A nanobody against an XRE-family transcriptional regulator

The target was a Bacillaceae transcriptional regulator with an XRE-family helix-turn-helix domain. The site lay mainly on its helices, with a few neighboring loop residues, and mixed charged side chains with nonpolar patches. All structures were modeled, and every effect on binding is a prediction rather than a measurement.

Target sequence: MKPNPQLLFELGNQFKRHRIHQGATQKKIADKANIEVSYLSDIERGLKNPTYDVLVRISRALGTTFFTISKAVEDEVFHNDKRK

Starting nanobody: QVQLQESGGGLVQPGGSLRLSCAASGFTSRIDAMRWYRQAPGEEREFVAFILVINGGTNYADSVKGRFTISRDNGKNTLYLQMNSLKPEDTAVYFCVADLRNLPDSWGQGTQVTVSS

Residues are numbered sequentially along each chain, not by an antibody scheme. Each trial made one or two swaps in the parent sequence, meaning the best binder up to that point.

In trial 1, with N59→D and P104→R in place, predicted binding fell sharply. In CDR2, N59 had hydrogen-bonded to target Q6 and the backbone of target V77, while P104 in CDR3 had rested against target I20. The variant could not be placed reliably on the target. Aspartate lacks the amide's hydrogen-bond donor and arginine puts charge by a nonpolar patch, so either could have been responsible.

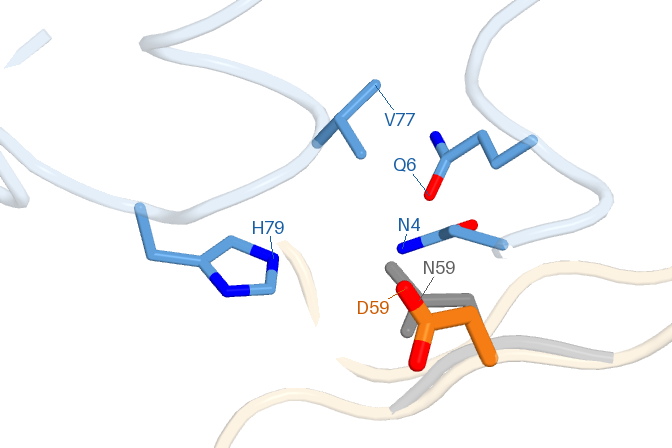
N59→D overlaid on the parent pose near target Q6 and V77, with the old side chain gray, the new one orange and target residues blue. In every panel, a dashed line is a polar contact in that particular model; the text follows the consensus of the predictions, so the two can differ.

Trial 2 predicted that, should the binder carry F50→H and N102→Y, its affinity would drop steeply. F50 in CDR2 had packed against target Q6 and F9, and N102 in CDR3 had hydrogen-bonded to target R19. No dependable pose emerged, and the effects of a more polar ring at 50 and a bulkier residue at 102 could not be separated.

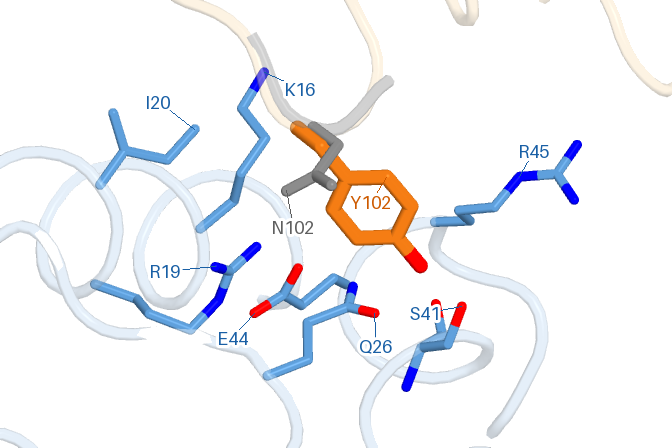
N102→Y overlaid on the parent pose near target R19, I20 and Q26.

In trial 3, the binder bearing I54→R and L103→Q was predicted to engage the target far more tightly than the parent sequence did. In CDR2, I54 had only grazed target L47, whereas R54 packed against it, perhaps using the long aliphatic stretch of its side chain. Position 103 in CDR3 kept its backbone hydrogen bond to target K16, and binder F47 lost its packing on target Q6. The gain belonged to the pair, and both swaps were carried forward.

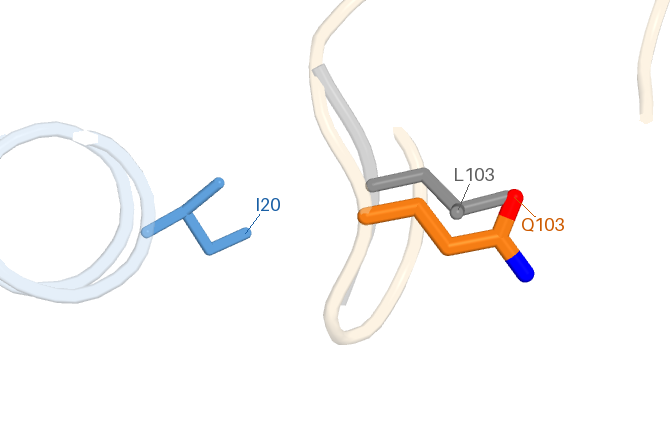
L103→Q beside target I20.

In trial 4, the modeled interface after R35→Y and L100→A was much less stable. R35 in CDR1 had formed salt bridges with target E10 and E76, despite lying near the positive target R17. L100 in CDR3 had hydrogen-bonded to target K16 through its backbone. The variant had no reliable pose. Alanine can still offer that backbone bond, so the loss of charge at 35 was the likelier cause.

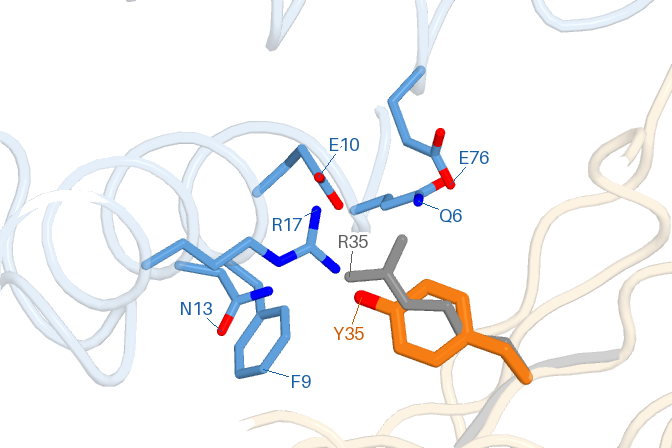
R35→Y overlaid on the parent pose near target E10, R17 and E76.

With D32→Y and R35→Y in place in trial 5, computed binding fell heavily. D32 in CDR1 had packed against target F9 and R45 and formed a salt bridge with the latter. The pose became uncertain, plausibly because neutral rings could replace neither that ion pair nor those of binder R35.

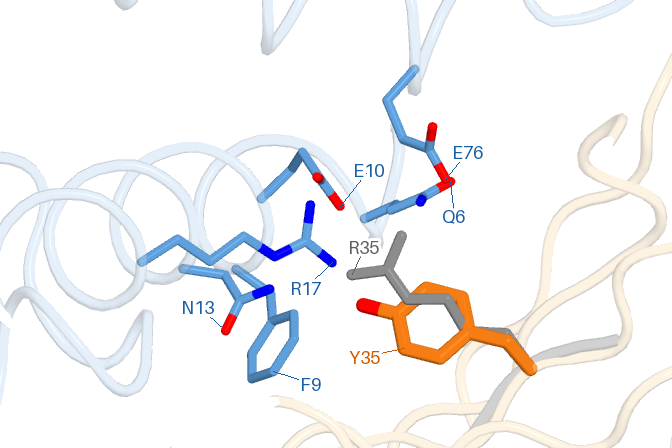
R35→Y overlaid on the parent pose among target F9, E10 and E76.

Were the binder to carry N59→D and L100→F, as in trial 6, its expected affinity would be far lower. In this parent, N59 hydrogen-bonded to target N4 as well as Q6 and the V77 backbone. No convincing complex was obtained. This second loss with aspartate suggested a need for the amide, although the added bulk at binder position 100 could also have contributed.

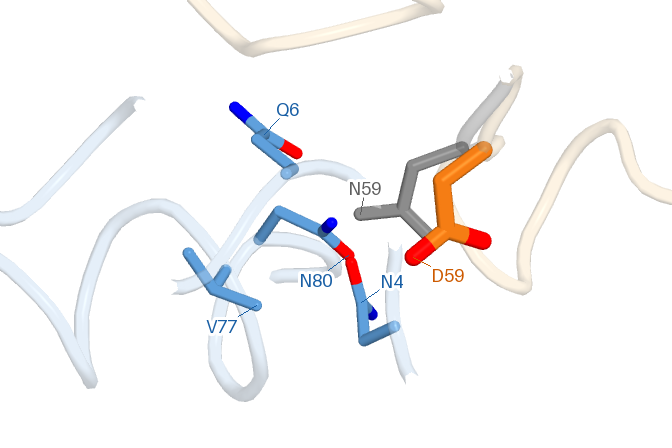
N59→D overlaid on the parent pose near target N4, Q6 and V77.

In trial 7, the binder bearing D32→S and R35→F was predicted to engage the target much less tightly than the parent sequence, and its placement was unresolved. Serine is small and polar and phenylalanine large and nonpolar, but neither supplies the charge that had paired these CDR1 positions with target R45, E10 and E76.

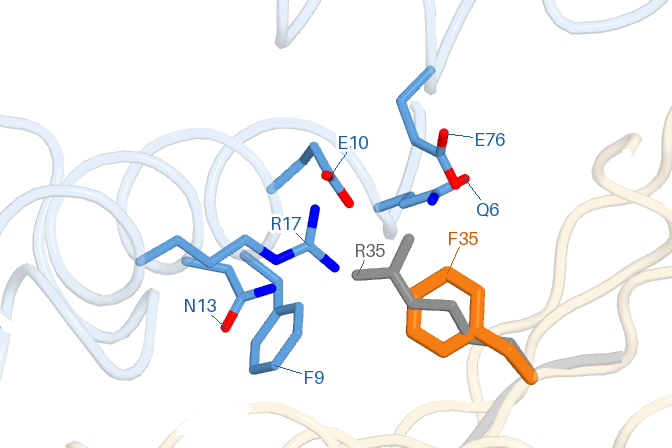
R35→F overlaid on the parent pose near target E10, R17 and E76.

The predicted interface after G57→A in trial 8 was far less stable. G57 in CDR2 had lightly brushed target P5, and alanine packed against it. That added contact did not explain the loss. The loop may have relied on a backbone conformation that glycine adopts more easily than other residues.

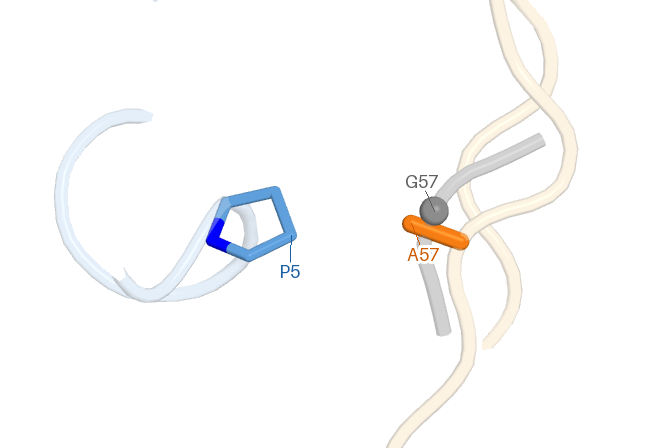
G57→A beside target P5.

In trial 9, with G57→Y and L100→S in place, modeled binding dropped sharply. Y57 hydrogen-bonded to target N4 and packed against target P5 and Q6, and S100 retained the backbone bond to target K16. However, binder N59 lost its packing on target Q6 and its bond to the V77 backbone. The tyrosine may have gained its contacts at its neighbor's expense, though a contribution from S100 could not be excluded.

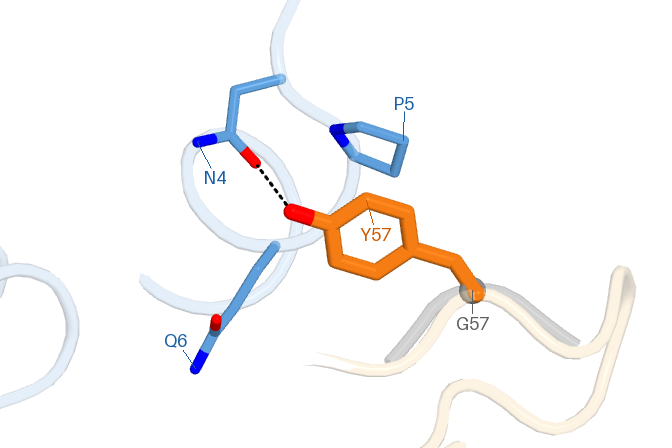
G57→Y beside target N4, P5 and Q6.

Trial 10 predicted that, should the binder carry R54→S, its affinity would fall. R54 had packed against target L47, whereas the short serine made no lasting contact. This single swap indicated that arginine contributed, probably through its reach, but it left the role of binder Q103 open.

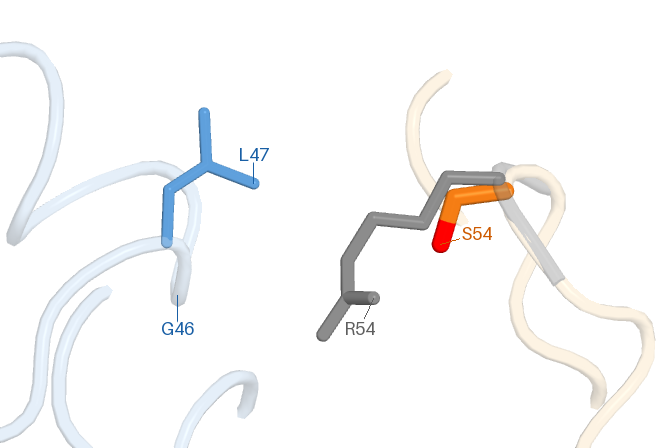
R54→S near target G46 and L47.

In trial 11, the binder bearing F50→T was expected to hold the target far less tightly than the parent sequence did. No trustworthy pose was found. A small, polar threonine presumably could not cover target Q6 and F9 as the broad phenyl ring had.

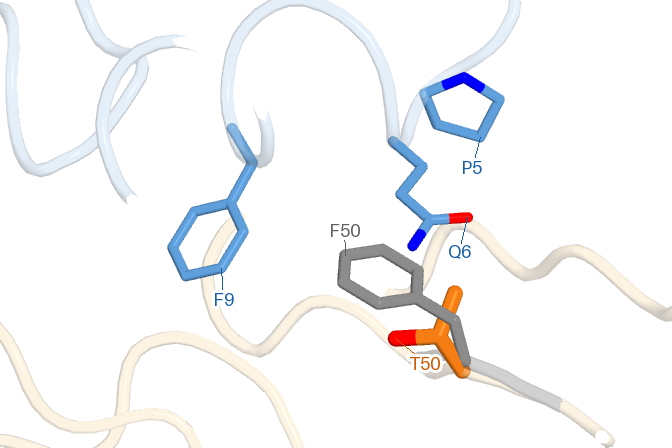
F50→T overlaid on the parent pose near target P5, Q6 and F9.

After R35→K and L52→V in trial 12, the computed interface was much less stable, and the binder's position was uncertain. Lysine kept the positive charge but lacked the forked guanidinium group that had bridged target E10 and E76. Valine shortened a CDR2 side chain that had packed against target F9. Charge alone may not suffice at 35, but either swap could have caused the loss.

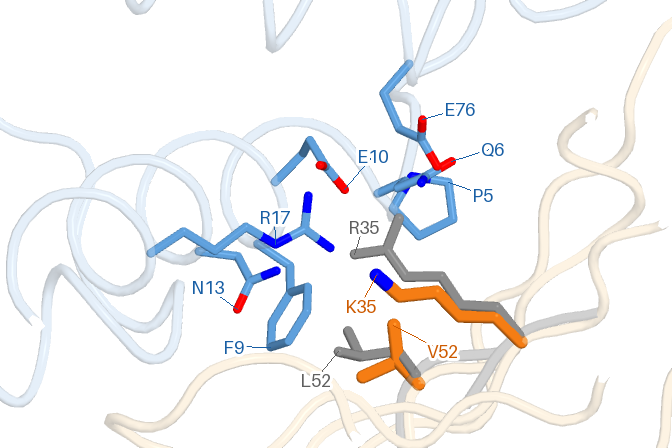
R35→K and L52→V overlaid on the parent pose near target F9, E10 and E76.

With D99→N in place in trial 13, predicted binding rose. D99 in CDR3 had packed against target F9 and formed a salt bridge with target R17. N99 gave up the bridge, kept the F9 contact and also packed against target N13. A neutral amide may have been easier to bury beside the aromatic ring than a carboxylate. The swap entered the parent sequence.

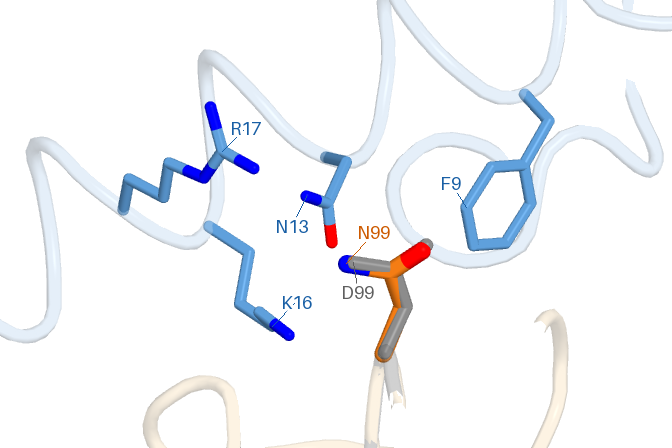
D99→N beside target F9, N13 and R17.

Were the binder to carry D32→I and R35→Y, as in trial 14, its predicted affinity would fall steeply. The model gave no settled pose. Isoleucine might suit target F9, but it cannot pair with target R45, and tyrosine again removed the charge facing target E10 and E76. As before, neither CDR1 position could be blamed alone.

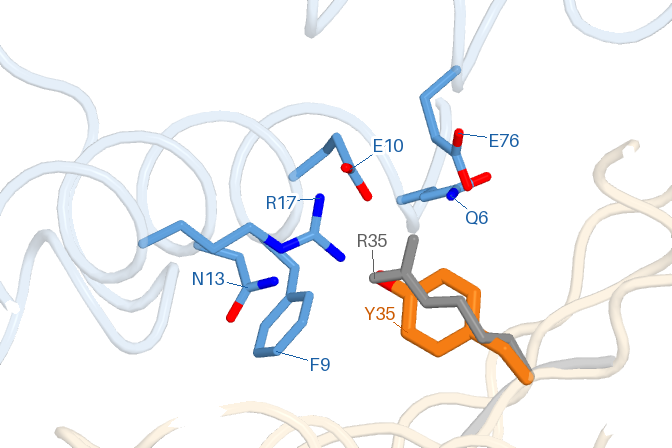
R35→Y overlaid on the parent pose among target E10, N13 and E76.

In trial 15, the binder bearing F50→H alone was predicted to engage the target much less tightly than the parent sequence, and it could not be positioned with confidence. Histidine was thus sufficient for a large loss without N102→Y. Together with the threonine result, this suggested that target Q6 and F9 favored a large nonpolar face, and that aromatic character alone was not enough.

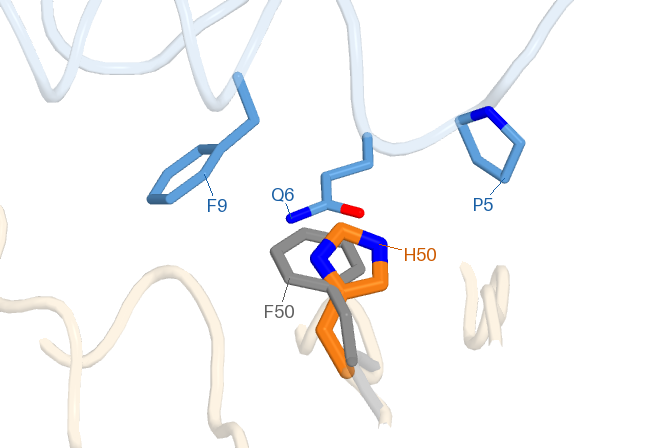
F50→H overlaid on the parent pose near target P5, Q6 and F9.

In trial 16, the modeled interface after G57→S was less stable. Serine, like glycine, only skimmed target P5, while framework residue F47 of the binder lost its packing on target E76. The penalty was milder than with alanine, so size alone was a poor explanation, but all three replacements were consistent with a backbone preference for glycine.

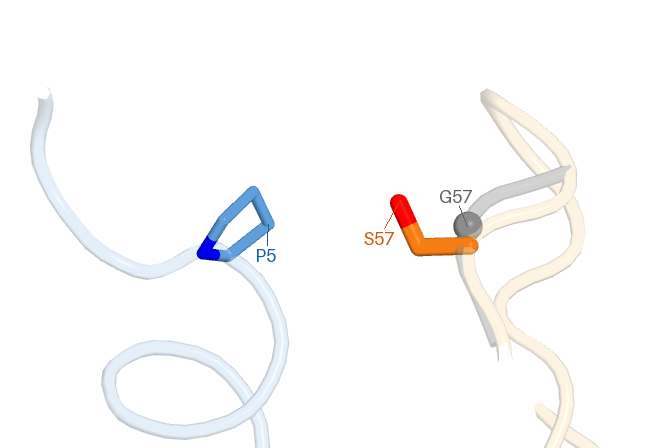
G57→S beside target P5.

The best design carried I54→R, L103→Q and D99→N. It had a confidently modeled interface and was predicted to bind far better than the starting nanobody.

Final sequence: QVQLQESGGGLVQPGGSLRLSCAASGFTSRIDAMRWYRQAPGEEREFVAFILVRNGGTNYADSVKGRFTISRDNGKNTLYLQMNSLKPEDTAVYFCVANLRNQPDSWGQGTQVTVSS

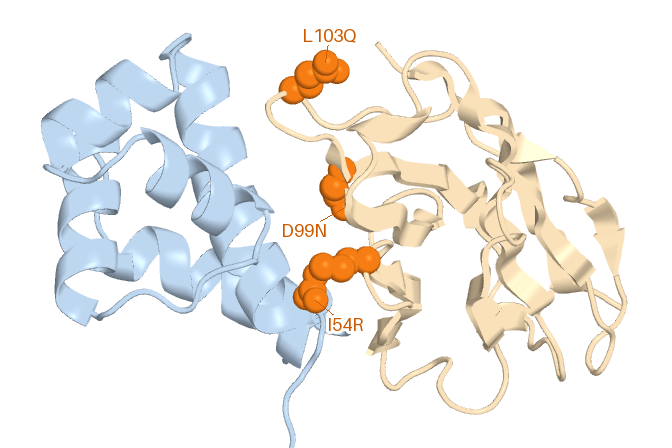
The final complex, with the target pale blue, the binder pale orange and the side chains that differ from the start shown as orange spheres.

Overall, the predictions favored a binder that surrounded target F9 with A33, F50, L52 and a neutral amide at 99. Single swaps supported phenylalanine at 50, asparagine over aspartate at 99, a long arginine at 54 reaching target L47, and glycine at 57. Paired swaps gave less direct support for R35 between target E10 and E76, D32 against target R45, and N59 at target Q6 and V77. The rest of CDR3 supplied backbone bonds to target K16, an N102 hydrogen bond to target R19, P104 packing on target I20, and D105 salt bridges with target K16 and R17, although none of these was tested alone. The predictions argued against smaller polar residues at 50, a short one at 54, side chains at 57 even when they added contacts, and combinations that replaced the charged residues of CDR1.